Student: The target is a plant glucosamine 6-phosphate N-acetyltransferase: MSKRKDTYKVVVIEDLDKGSIIATATLVVELKFIRGCSKCGHIEDVVVDSTYRGLRLGLRIIEALMKAAEEAGCYKVILDCSEENVPFYEKCGLIKKEVQCVRYL

The starting nanobody, numbered sequentially along its chain, is: EVQLVESGGGLVQPGGSLRLSCAASGRNISLLAGGWYRQAPGKGRELVAGIRNSGSSTGYADSVKGRFTISRDNAKNTLYLQMNSLRPEDTAVYYCAFGLSDRGYPGIVIFLYWGQGTLVTVSS

In silico complex, binder last:
Amino acid sequence: MSKRKDTYKVVVIEDLDKGSIIATATLVVELKFIRGCSKCGHIEDVVVDSTYRGLRLGLRIIEALMKAAEEAGCYKVILDCSEENVPFYEKCGLIKKEVQCVRYL
Amino acid sequence: EVQLVESGGGLVQPGGSLRLSCAASGRNISLLAGGWYRQAPGKGRELVAGIRNSGSSTGYADSVKGRFTISRDNAKNTLYLQMNSLRPEDTAVYYCAFGLSDRGYPGIVIFLYWGQGTLVTVSS
Repeated sequence: MSKRKDTYKVVVIEDLDKGSIIATATLVVELKFIRGCSKCGHIEDVVVDSTYRGLRLGLRIIEALMKAAEEAGCYKVILDCSEENVPFYEKCGLIKKEVQCVRYL
Repeated sequence: EVQLVESGGGLVQPGGSLRLSCAASGRNISLLAGGWYRQAPGKGRELVAGIRNSGSSTGYADSVKGRFTISRDNAKNTLYLQMNSLRPEDTAVYYCAFGLSDRGYPGIVIFLYWGQGTLVTVSS
């Protein structure tokens, strides 16, 4: 964290009239190989204020993260989501590819 | 790529003043909305002040209204925060940000570009 400001890219959507954050997300940039041969973006911690219907905040924050990933030189962007949310991310241009396996400790 | 460099932070006594500057390079900020955020230890990042690209609309957190003033100089590609009557609770790392206004609702800003932060410490 302290050495890699380029590793975490924060996007905030603000309603300036109300002074409130209405969406946030983070892009985590992973170096896939030693010496940085390729970069993979990970979308994390997406939070959207559901009371702002009609503004398409989910789409907008994903598009902003994709822009941040392109500027960082990422060759792909991935995330984990529930099956329920797959259609939404497909509208954003992502495809369902693999499943997450988890072990809680 | 857009780079933002904050300056003007430091140690100041309660009641004192500081002026923060945010110099942008790599992109003309005249089409971007600006903002100052702060993050105190152990807390989340919060908006302190925002300003639209036209400069016609500003907003402030309740905790700083009447004490802080955001301004911009598009010719110098720079955003400012004048901080007066500083209090110990204003101690934080201050970040400048720029972002794109929504075409249909210009009060909505997507902040994409962030500076490295400048530390402000208000202490006797």

Tutor: All the structures and binding outcomes here are computed predictions, not measurements.

Student: Is the binder variant with I108F, I110L and F111I expected to keep, gain or lose binding?

Tutor: It is predicted to lose binding, so the starting design stays as the baseline. In its CDR3 loop, I108 rests against target D15, I22 and L55, I110 against target I13, and F111 against target E14 and L16. The variant has no reliable pose. All the replacements are hydrophobic, which suggests that shape matters too.

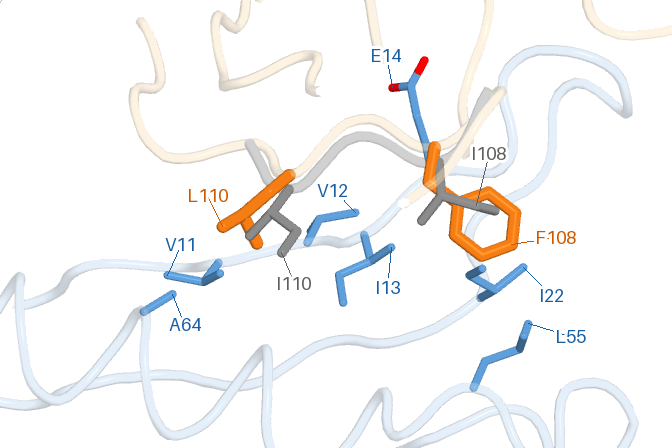
I108F and I110L are shown near target I13, I22 and L55, with old side chains gray, new ones orange and target residues blue. The close-ups each come from a single predicted structure, whose polar contacts are dashed; some don't hold up in repeat predictions, and the text doesn't count them.

Student: Weaker or stronger: the binder with V109A, I110L and Y113F?

Tutor: Far weaker in the prediction, with no dependable placement. Baseline V109 makes a backbone hydrogen bond with target E14 and leans on L16, while binder Y113 only grazes target K67 and E71. Alanine may cover L16 poorly, and leucine may fit target I13 less well, but the effects cannot be separated.

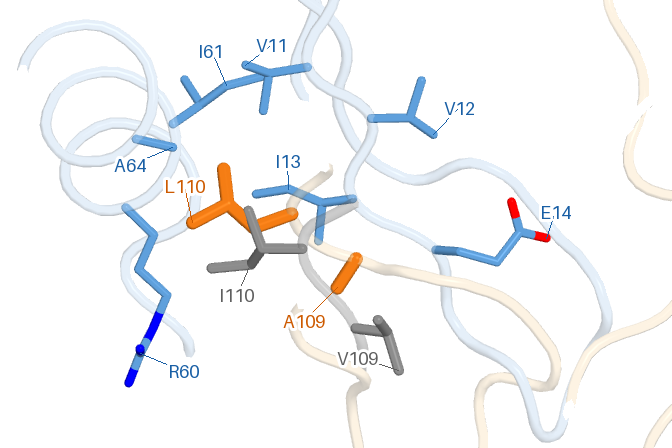
I110L and V109A are overlaid on the baseline pose near target V11, I13 and E14.

Student: Do D102W, Y105H and F111V strengthen binding?

Tutor: No, predicted binding gets much weaker, and the pose is uncertain. Tryptophan cannot form the salt bridge from binder D102 to target R60, and valine offers less surface than F111 to target E14 and L16. Either could matter. Binder Y105 has little contact to lose.

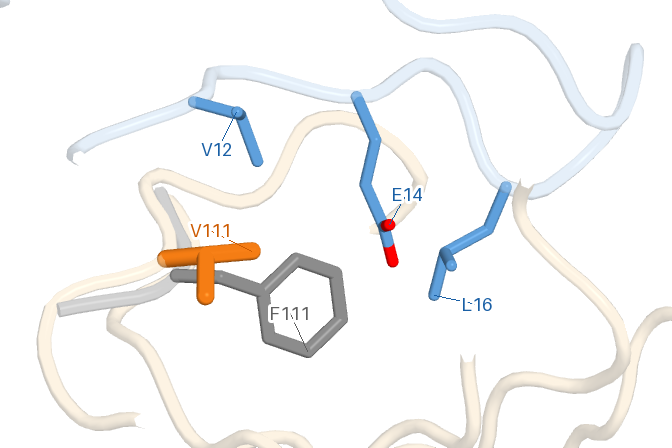
F111V is shown with target V12, E14 and L16.

Student: Does binding survive D102Y, V109T, F111Y and Y113W intact?

Tutor: No, it is predicted to weaken greatly. The charge that pairs with target R60 goes again, and binder positions 109 and 111 both gain hydroxyl groups near the target's nonpolar L16. Burying those may be costly, though there is no trustworthy pose to check.

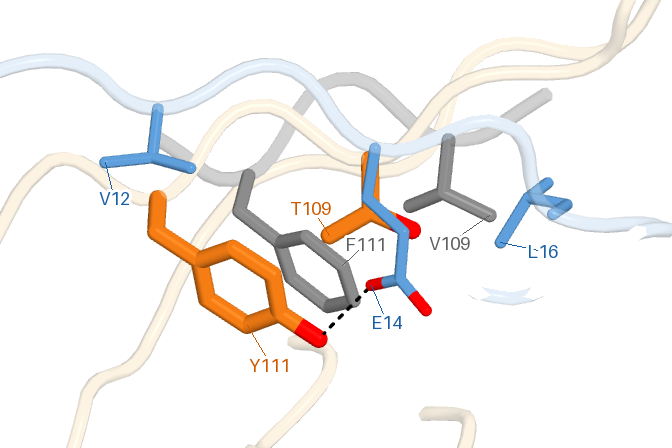
F111Y and V109T appear beside target V12, E14 and L16.

Student: Would Y105L hurt how this binder sticks?

Tutor: No, it is predicted to help, and this variant becomes the baseline. The tyrosine only skims target D15 and D17, whereas leucine settles against target L55 and R60. It probably suits L55 and the hydrocarbon stem of the arginine. Elsewhere, binder Y113 gains contact with target E71, and binder I108 leaves target L55.

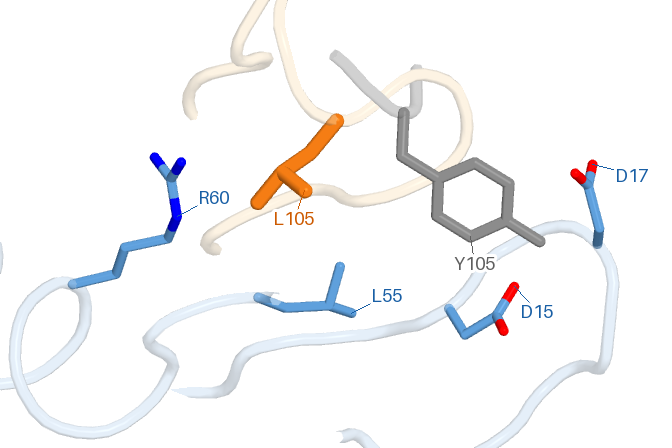
Y105L is shown among target D15, D17, L55 and R60.

Student: Is D102F a favourable edit?

Tutor: No, it is predicted to be unfavourable, so the baseline stands. Phenylalanine still lies against target R60, but the salt bridge is gone. That packing, plus a new contact from binder Q116 to target K5, apparently fails to repay the loss.

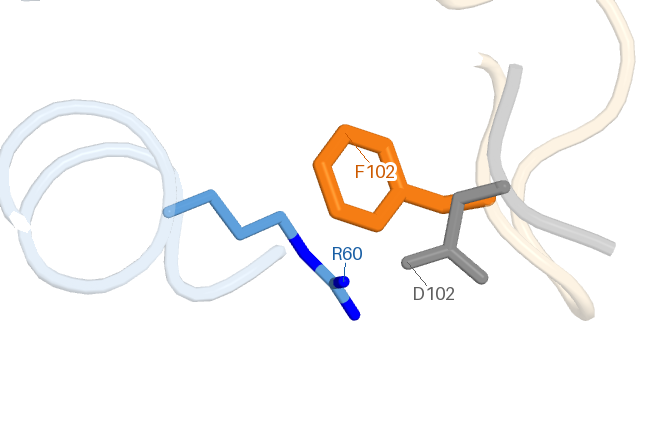
D102F is shown beside target R60.

Student: Should the L112G variant keep, gain or lose binding?

Tutor: It is expected to lose a great deal, and it has no convincing pose. Baseline L112 only brushes target V10 and V11, so its contacts do not explain this. Glycine's flexibility may loosen the neighbouring binder stretch, where F111 and W114 hydrogen-bond to the target's backbone.

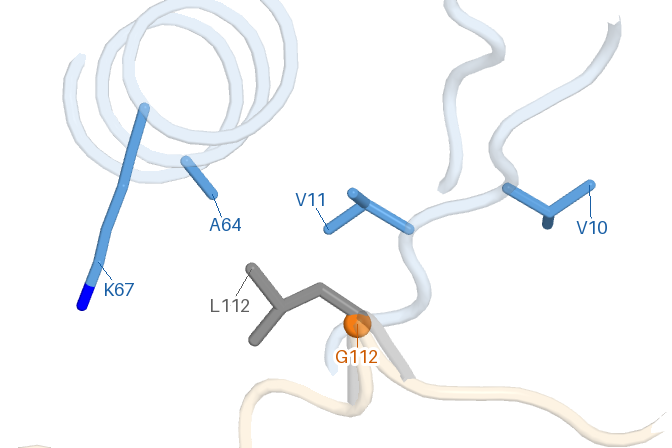
L112G appears with target V10, V11, A64 and K67.

Student: Weaker or stronger with D102F, G107L and I110M together?

Tutor: Stronger, by prediction, and all three enter the baseline. F102 gives up the salt bridge but now reaches target I13 and L57 as well as R60. L107 keeps glycine's backbone bond to target L16 and adds packing against L16 and D17. M110 extends the old contact with target I13 to V11 and R60. Binder R27 also loses both a repulsion from target K67 and a salt bridge to E71. Since D102F alone does worse, its value seems to depend on its neighbours. Perhaps flexible methionine lets the ring reach the hydrophobic patch.

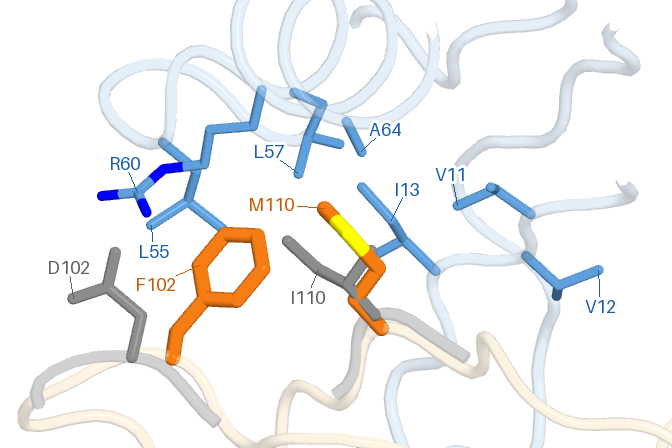
I110M and D102F are shown with target V11, I13, L57 and R60.

Student: Do F102W, L105F and V109D strengthen binding?

Tutor: No, modelled binding falls sharply, and no clear pose emerges. D109 would put a negative charge beside target E14 and remove valine's nonpolar contact with L16. The larger rings might also crowd the target patch around L55 and R60, where binder L105 and F102 sit.

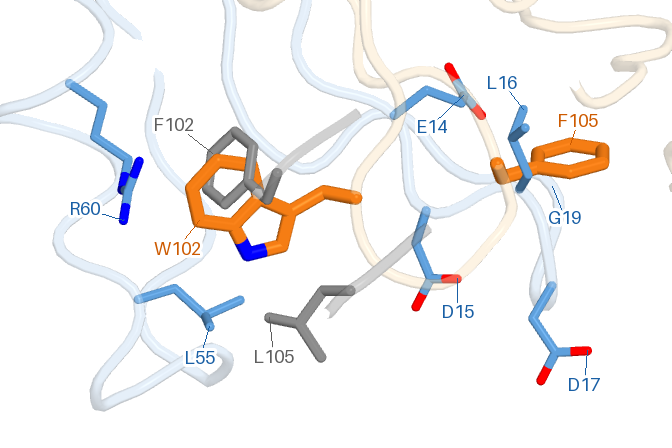
F102W and L105F are overlaid on the baseline pose, with target D15, L16, L55 and R60 drawn.

Student: Does binding survive L105R, P106S and L112I intact?

Tutor: Yes, and it is predicted to improve, giving a new baseline. R105 keeps leucine's contact with target L55, position 106 has no lasting contact either way, and I112 trades packing on target V11 for a light touch on V10. Binder L47 and T58 gain target L16, and binder F102 gains target L55, while binder Y37 and M110 lose target V12 and R60, respectively. The benefit may come from this resettling, but no single edit can be credited.

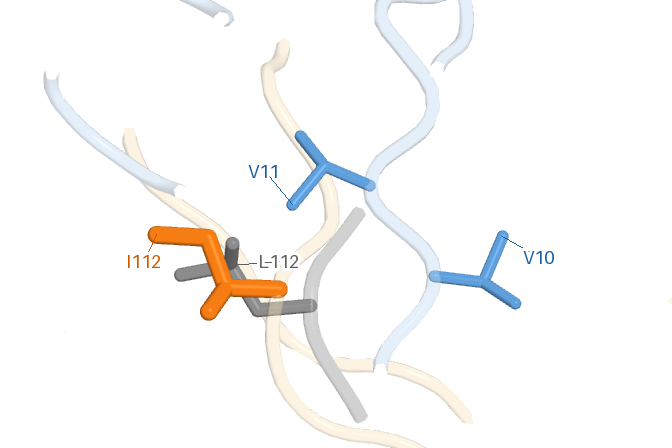
L112I is shown beside target V10 and V11.

Student: Would R52S, L107P, V109I and M110E hurt binding?

Tutor: Yes, they are predicted to hurt badly, leaving the pose unresolved. Baseline M110 nestles among target V11, I13 and A64, and burying glutamate there is a plausible cause. The edits at 107 and 109 also alter side chains that cover target L16, while binder R52 has no stable contact in this baseline.

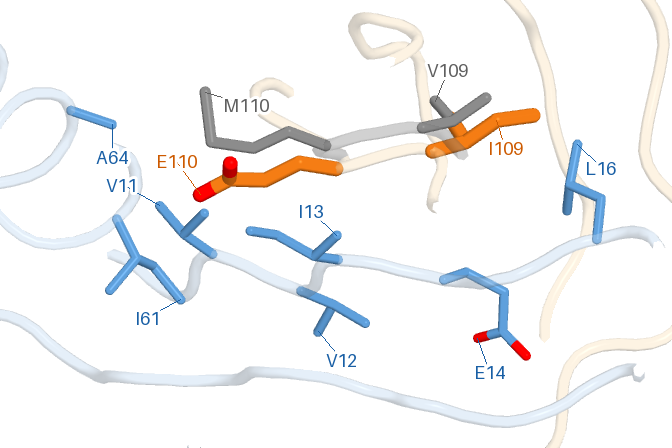
M110E and V109I are overlaid on the baseline pose near target V11, I13, L16 and A64.

Student: Is the combination of N28S, R105Y, M110I and I112E favourable?

Tutor: No, it is predicted to be very unfavourable, with no reliable pose. Binder N28 makes no regular contact, and Y105 and I110 restore starting residues. Isoleucine may lack methionine's reach across target V11, I13 and A64, while E112 would bring charge near target V10 and V11.

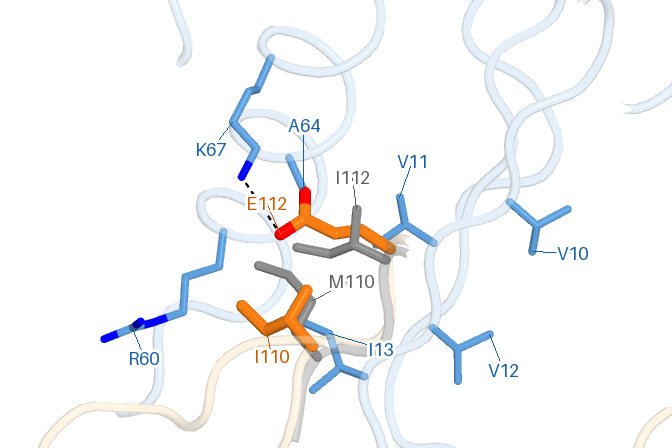
M110I and I112E appear with target V10, V11, I13 and A64.

Student: Is the variant with L31T, T58D, L100E and S106P likely to keep, gain or lose binding?

Tutor: It is predicted to gain, and all four edits are carried forward. Unlike serine, the restored P106 rests against target D17, and it may stiffen the loop. In CDR2, D58 exchanges threonine's contact with target L16 for a like charge near D17, which looks unhelpful. Binder positions 31 and 100 have no persistent contact before or after, so the contacts explain this gain only partly.

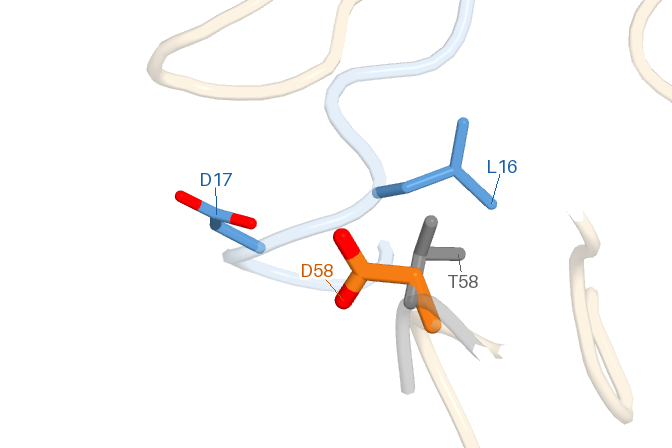
T58D is shown with target L16 and D17.

Student: Weaker or stronger with D58E, R103N, L107P and V109L?

Tutor: Weaker, as modelled, so the baseline is kept. E58 escapes the repulsion from target D17, and N103 loses only a faint touch on target L55. P107 and L109 retain their backbone bonds and their packing on target L16. Despite some new contacts elsewhere, binder F102 loses target I13 and L57, and binder I108 loses target I22. Those hydrophobic losses probably outweigh the gains.

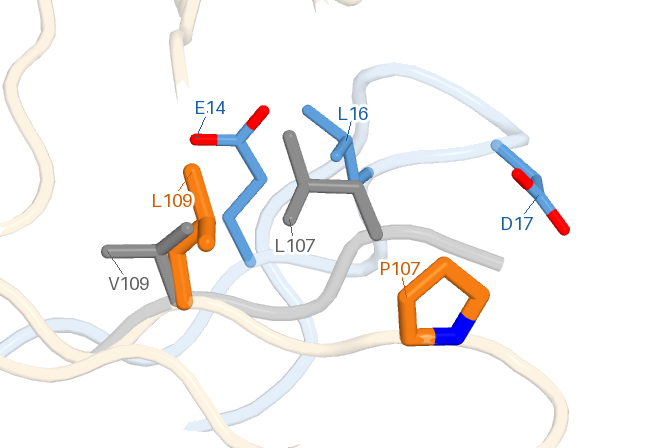
L107P and V109L appear beside target E14, L16 and D17.

Student: Do G50V, G59N, P106Q and L107F strengthen binding?

Tutor: No, predicted binding gets weaker. V50 and N59 press on target L16, which the glycines hardly reach, and F107 adds a backbone hydrogen bond to target D17. But Q106 makes only glancing contacts in place of proline's packing, binder Y37 stops packing on target E14, and binder F102 again loses target I13 and L57. Extra bulk around L16 may shift the binder off that patch.

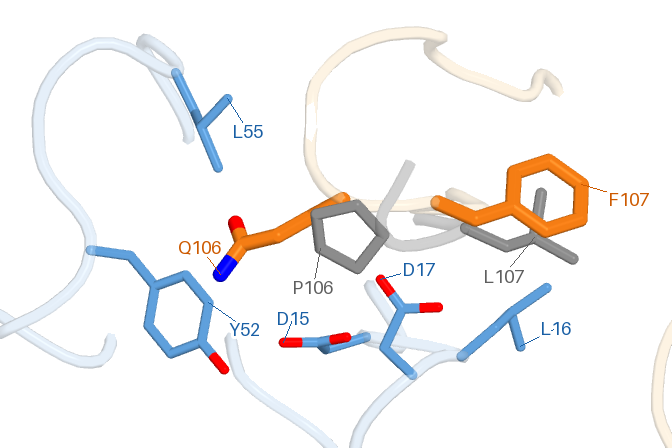
L107F and P106Q are shown with target D15, L16, D17 and Y52.

Student: Does binding survive G59S, F102M, I108F and F111Y intact?

Tutor: No, it is predicted to weaken greatly, and the baseline stays. S59 remains marginal, M102 lacks phenylalanine's contact with target L55, and binder L107 stops packing on target L16. Yet F108 adds target L55 and L57, and Y111 adds a hydrogen bond to target E14. The contacts do not account for so large a drop.

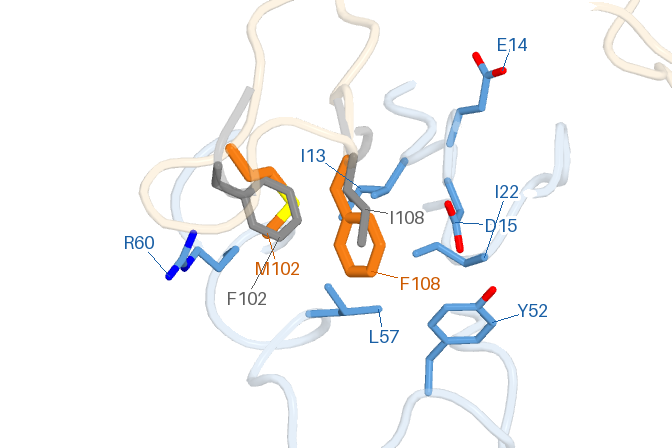
I108F and F102M appear among target I13, I22, Y52, L57 and R60.

Student: Which design comes out best overall?

Tutor: The baseline carrying L31T, T58D, L100E, D102F, Y105R, G107L, I110M and L112I relative to the start. It is predicted to bind far better, with a confidently modelled interface: EVQLVESGGGLVQPGGSLRLSCAASGRNISTLAGGWYRQAPGKGRELVAGIRNSGSSDGYADSVKGRFTISRDNAKNTLYLQMNSLRPEDTAVYYCAFGESFRGRPLIVMFIYWGQGTLVTVSS

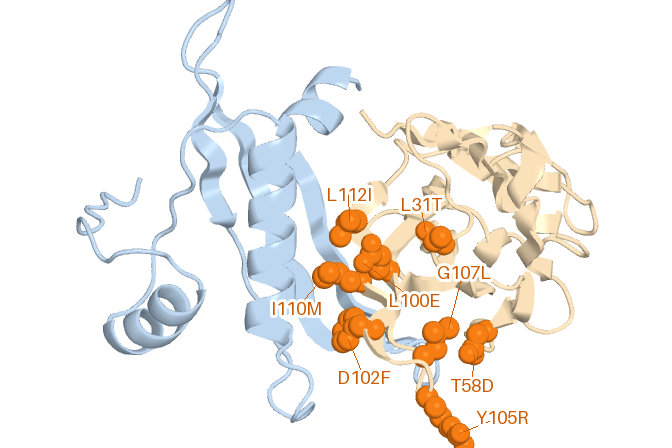
The whole final complex shows the target in pale blue and the binder in pale orange, with side chains that differ from the start as orange spheres.

Student: So what does this target want from a binder?

Tutor: The predictions favour a CDR3 that runs along the target's exposed strand, with binder 107, 109 and 111 bonding backbone to backbone with target L16, E14 and V12. From the framework, W114 hydrogen-bonds to the backbone of target V10, and Y37 to target E14.

Around that pairing, they favour well-fitted hydrophobic side chains. Phenylalanine at 102, in company with M110 and L107, covers target I13, L55, L57 and R60. M110 spans target V11, I13 and A64, while L107 and V109 cover target L16. I108 meets target I22 and Y52, and F111 lies over target E14. Leucine or arginine suits binder position 105, and leucine or isoleucine suits 112.

The predictions disfavour glycine at 112, and D102F on its own. Variants with acidic residues at 109, 110 or 112, phenylalanine at 108, or any tested replacement of V109 or F111 also fare worse, though those edits always come with others. Extra contacts elsewhere do not appear to pay when binder F102 slips off target I13 and L57.